# Side-chain swaps in a minibinder against RlpA

The target is the probable endolytic peptidoglycan transglycosylase RlpA from the Bacteroidota/Chlorobiota group.

Target sequence: MKPLLYLLSIISLFLFSSCARKITESGKASYYADKFQGRRTASGEIFRQRRMTAAHKTLPFGTKVRVTNLSNGRSIKVRINDRGPFVAGRIIDLSKKAARKLGMLNDGVVNVKVRYKK

Starting minibinder: MTEYERMVLEFREWIRETGDREAAREFRRFLRRLAKGDEYDRTYGRELYYMMHKYMREYARRQ

Predicted structure:
Amino acid sequence: MKPLLYLLSIISLFLFSSCARKITESGKASYYADKFQGRRTASGEIFRQRRMTAAHKTLPFGTKVRVTNLSNGRSIKVRINDRGPFVAGRIIDLSKKAARKLGMLNDGVVNVKVRYKK
Amino acid sequence: MTEYERMVLEFREWIRETGDREAAREFRRFLRRLAKGDEYDRTYGRELYYMMHKYMREYARRQ
């Protein structure tokens, strides 16, 4: 009976797979200047203003995040493929396409919430 | 100390340690643009980060 109890204990550990947890950050968003088109990002991927991508200081590359513009309530989803921004108070830099869909091109910098699974 | 200031100091030290002349030249050119009092570019931190990553990644690849 001892081997069965040990086996049941191991099976129980496997059933406690990590639960996905949603994280929310608040801060400012901006978008990439055109001079960065074609530059290699920190992930090694080539930056394209037409792709739904973003920079984040620490999130793993490939992470999908939801960004909500607090001024207009619009939300978008972007994939992290770069590092930064490096300006106090900014938490995400968006491609121009993402910024356009978020309704922020004329504003340049907006307050956002960024939500993602841990 | 800001994240930008830390990056400036880190890259300067890395250049000194490695003696990379091309990195030193590009870094000096970048600093001169900053010092001319041009309007603060919302993306200059990204320029610095890409410069650091370009040279430090290339150096690591050669090792």

All structures and binding outcomes here are computed rather than measured.

## Y40E

The binder's Y40 sits in the loop before helix 3 and makes no lasting contact with the target. Swapping it for glutamate is predicted to be advantageous, and this variant becomes the parent, the design on which the next swap is made. E40 finds no steady partner in this model either, so the contacts do not explain the gain.

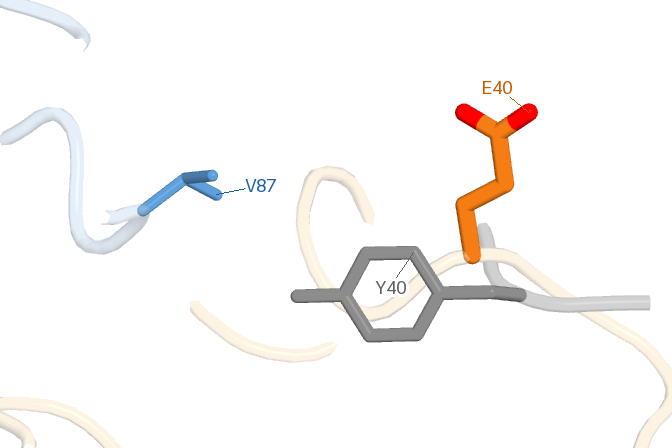
Y40E near target V87, with the old side chain in gray, the new one in orange and target residues in blue. Dashes in these pictures mark polar contacts in a single prediction; the text counts only contacts that most of the models share.

## D41E and R42N

At the start of helix 3, the binder's D41 only grazes target V87, and R42 only grazes target R90. With both swapped, predicted binding is far stronger, and the pair is carried forward.

E41 now rests against target V87. N42 nestles against target P85 and V87 and hydrogen-bonds to target D93 and the F86 backbone. Binder E40 also gains a salt bridge to target R90, although some helix 3 contacts with target K35, R39 and A42 lapse. A compact polar residue may fit here better than an arginine beside another arginine, but neither swap can be credited alone.

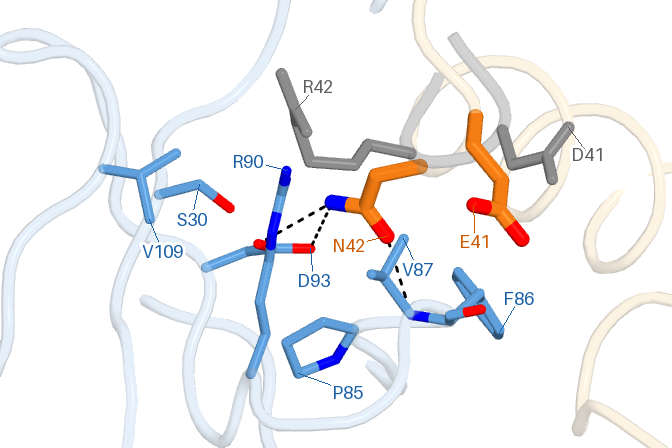
D41E and R42N with target S30, P85, F86, V87, R90, D93 and V109.

## G45E

G45, in binder helix 3, just brushes target F86. Glutamate here is strongly disfavored by the calculation. E45 reaches target F86 and V87 and hydrogen-bonds to the V87 backbone, but binder N42 loses its hold on target P85 and the F86 backbone, and binder R46 parts from F86. Glycine probably leaves the room its neighbors need to settle against this loop.

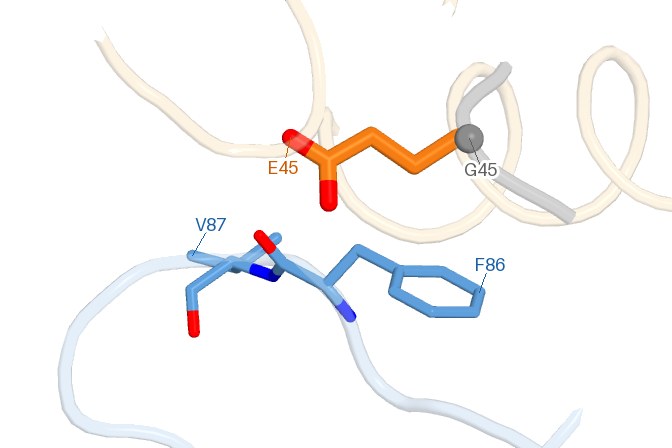
G45E beside target F86 and V87.

## E39K

The binder's loop residue E39 forms a salt bridge with target K35. Reversing its charge gives a poorer predicted binder. K39 has no steady partner, and the lost attraction likely outweighs the packing gained along helix 3.

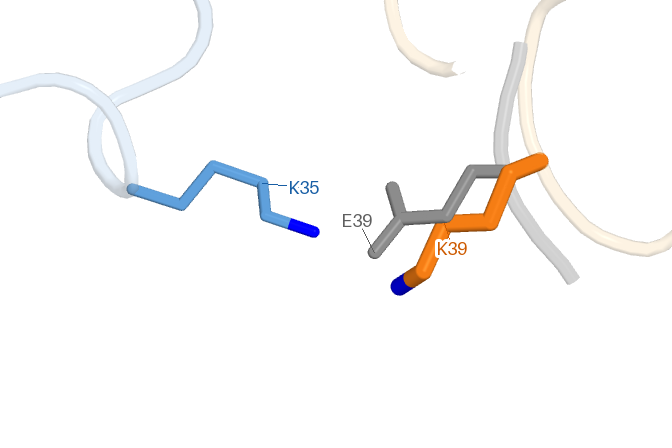
E39K beside target K35.

## E40A

Next along the loop, the parent's E40 pairs with target R90. Trimming it to alanine is predicted to diminish binding. A40 makes no lasting contact, which suggests that the salt bridge is useful.

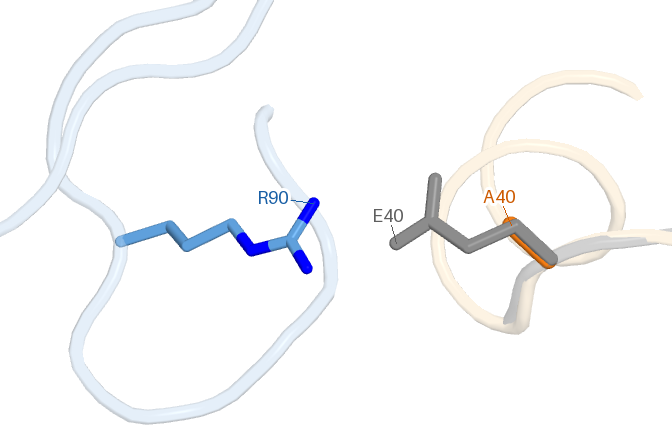
E40A beside target R90.

## Y50E

Y50, in binder helix 3, lies against target F36, R39, T41 and D82, and hydrogen-bonds to D82. The swap to glutamate is predicted to be very damaging. E50 still touches target F36 and forms a salt bridge with R39, but gives up T41 and D82. A charge pair apparently cannot replace the ring's broad surface and hydroxyl, and acidic D82 may also repel the newcomer.

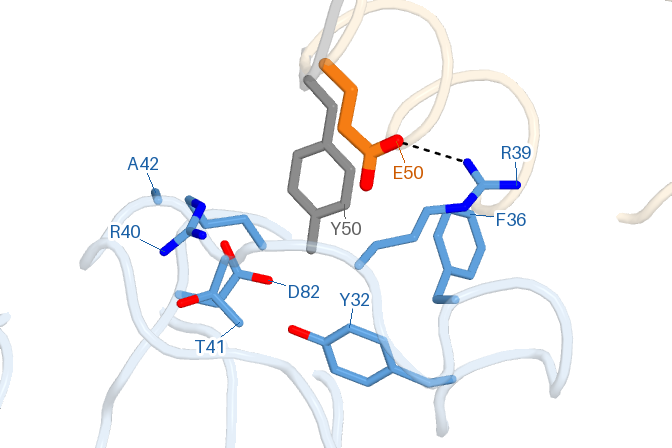
Y50E among target Y32, F36, R39, R40, T41, A42 and D82.

## L9E and D38E

Neither L9 in binder helix 1 nor D38 in the loop has a steady target contact. Making both glutamate leaves predicted binding essentially unchanged, and the parent stays. The new residues do not engage the target either, a likely reason for the indifference.

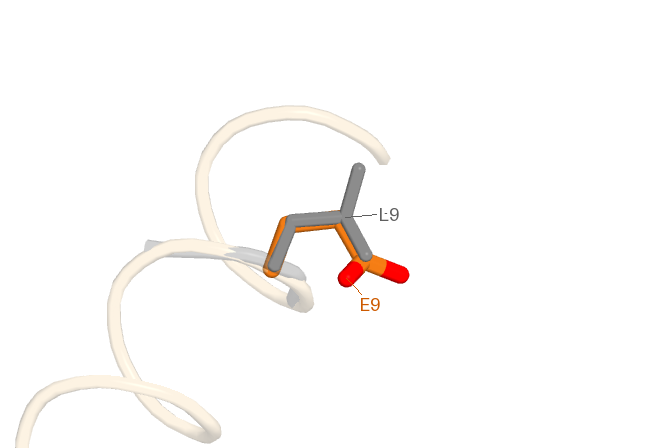
L9E, with no target residue close enough to draw.

## Y4R

Y4, also in binder helix 1, lacks a consistent partner on the target. Arginine here is predicted to boost binding, and the variant becomes the parent. R4 forms no steady contact either, leaving the improvement unexplained.

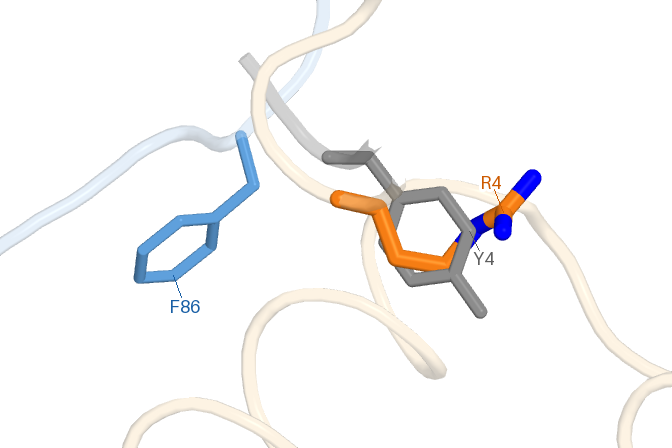
Y4R near target F86.

## E47W

In binder helix 3, E47 leans on target K35 and F36 and forms a salt bridge with K35. With tryptophan in its place, predicted binding is far weaker. The calculation cannot place this variant reliably, so its contacts are unknown. Losing the charge pair while adding a bulky ring is a plausible cause.

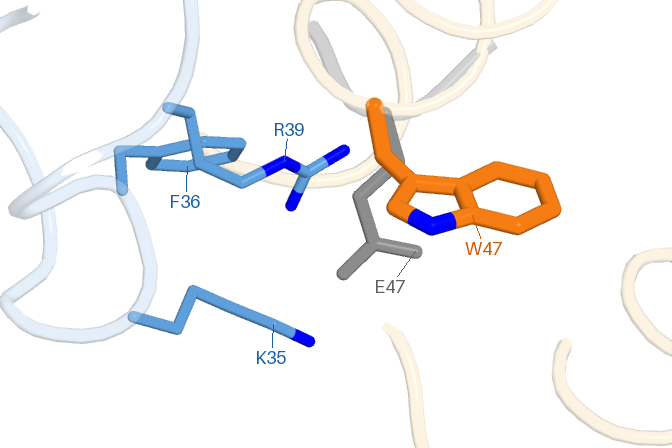
E47W laid onto the parent's pose, with target K35, F36 and R39.

## E3D

E3, near the start of binder helix 1, makes glancing contact with target F86. Shortening it to aspartate is predicted to be tolerated, with no clear gain, and the parent keeps E3. D3 sits more fully against F86, but an acidic side chain probably gains little from an aromatic ring.

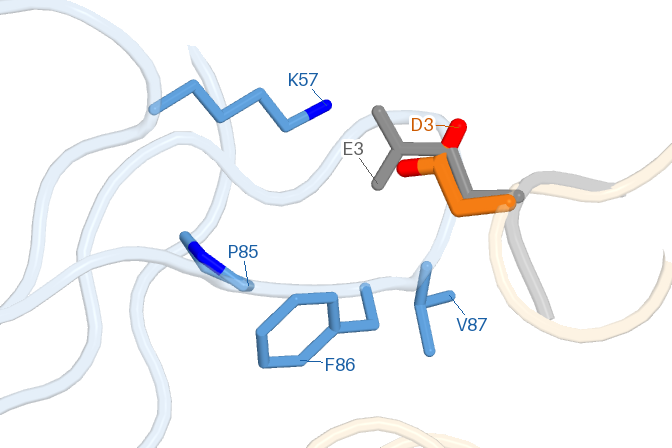
E3D with target K57, P85, F86 and V87.

## N42W

The binder's N42 touches target P85 and V87 and hydrogen-bonds to target D93 and the F86 backbone. Tryptophan here makes a much poorer predicted binder. W42 spreads across target S30, V87, R90 and V109 without those hydrogen bonds. Binder E40 also loses target R90, and binder R46 loses target F86. Like the earlier arginine, tryptophan may simply be too large for this spot.

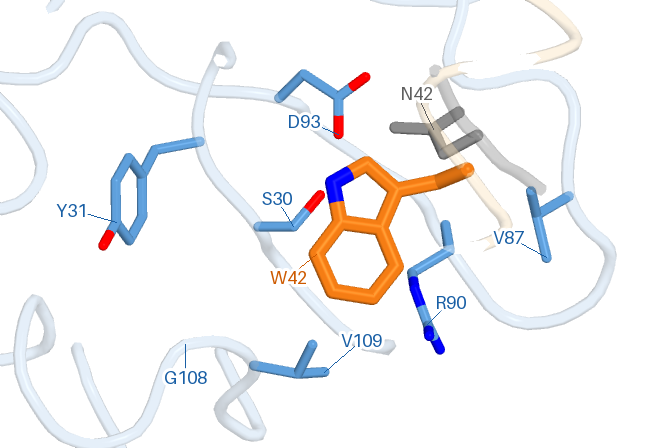
N42W among target S30, Y31, V87, R90, D93, G108 and V109.

## H53L

Farther along binder helix 3, H53 has no lasting target contact. Leucine is favored by the calculation and joins the parent. L53 settles against target A42, while binder R57 gains a hydrogen bond to that alanine's backbone. A nonpolar side chain likely suits the alanine's methyl group and helps seat this end of the helix.

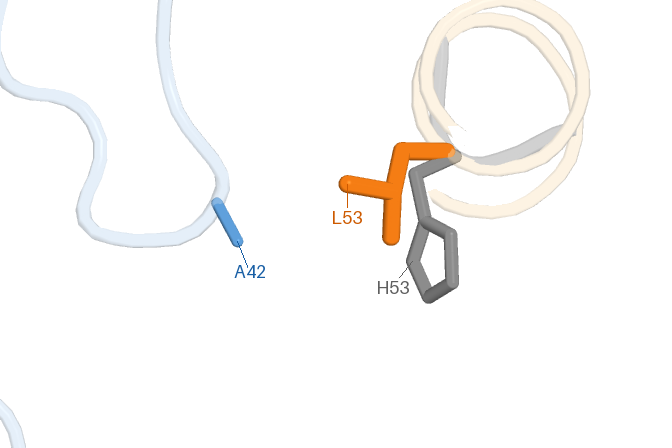
H53L beside target A42.

## Y49F

The binder's Y49, in helix 3, contacts target A42, R83 and F86. Removing its hydroxyl makes little difference to predicted binding, so tyrosine stays. F49 keeps the same partners, suggesting that the ring does the work. Elsewhere, binder R57 gains a hydrogen bond to the target T41 backbone, and binder R46 loses one to target Y32.

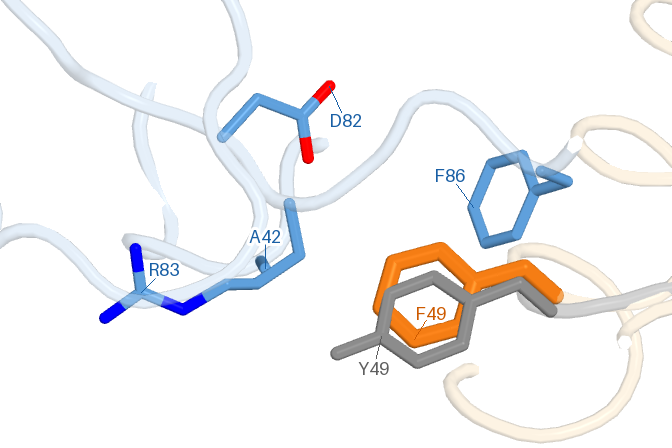
Y49F with target A42, D82, R83 and F86.

## E40Q

Glutamine keeps the shape of binder E40, the partner of target R90, but removes its charge. Predicted binding is weaker. Q40 holds no steady contact, binder E47 slips off target F36, and binder R57 ends up near the like-charged target R40. Together with E40A, this suggests that position 40 needs the negative charge, and that length alone is not enough.

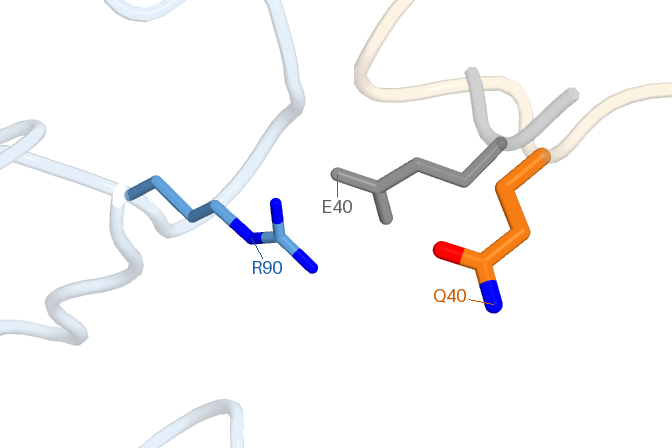
E40Q beside target R90.

## T43Y

T43, in binder helix 3, rests on target F36. The swap to tyrosine is predicted to be neutral and is not kept. Y43 covers target A33, K35 and F36, but binder E47 loses its salt bridge to K35 and its contact with F36. The gains and losses plausibly cancel.

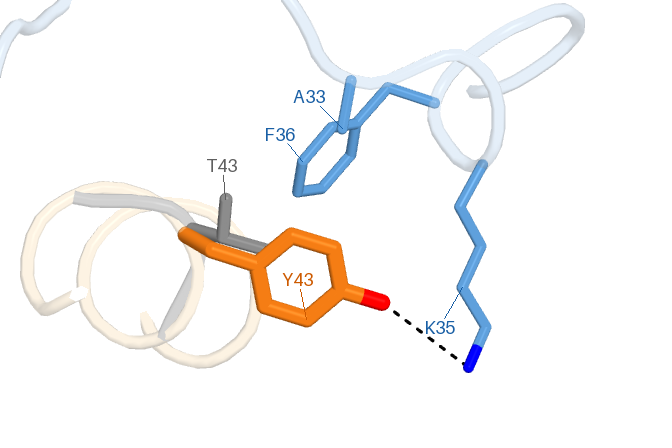
T43Y with target A33, K35 and F36.

## R4L and Y59F

The parent's R4 now skims target F86, while Y59, late in binder helix 3, has no steady contact. Swapping both is predicted to be tolerated without benefit, and the parent stands. L4 still only skims F86 and F59 remains unengaged, consistent with both lying outside the core interface.

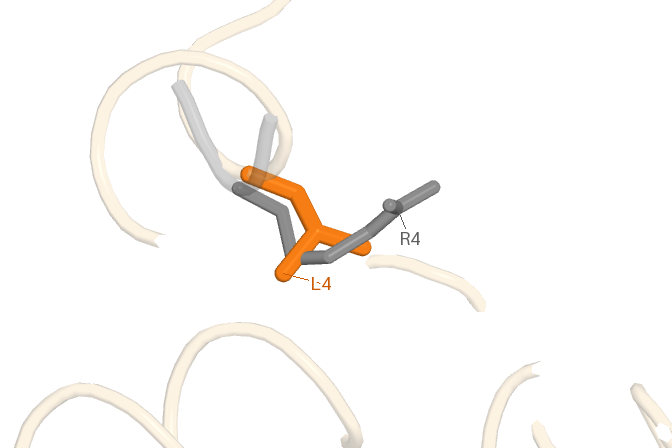
R4L, with no target residue close enough to draw.

## The final design and what RlpA wants

The best design carries Y4R, Y40E, D41E, R42N and H53L. It is a far better predicted binder than the start, and its interface is modelled with confidence.

Final sequence: MTERERMVLEFREWIRETGDREAAREFRRFLRRLAKGDEEENTYGRELYYMMLKYMREYARRQ

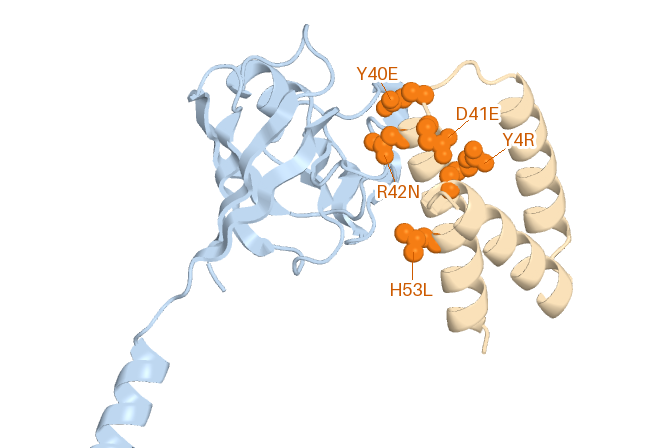
The final complex, with the target in pale blue, the binder in pale orange and side chains that differ from the start as orange spheres.

Binder helix 3 carries the modelled interface. At its center, R46 forms salt bridges with target D82 and D93 amid the target's aromatic Y32, F36 and F86, though no variant tests it. Around it, the predictions favor a compact hydrogen-bonding asparagine at binder position 42, introduced together with E41, and a space-saving glycine at 45. They also favor tyrosine at 50 and a nonpolar leucine at 53, while either tyrosine or phenylalanine serves at 49.

At the rim, the predictions favor glutamates facing the target's positive charges: binder E39 and E47 toward target K35, and binder E40 toward target R90. They disfavor removing or reversing those charges, placing glutamate at 45 or 50, and putting tryptophan at 42 or 47. Larger side chains that win contacts at their neighbors' expense bring no predicted benefit at 42, 43 or 45.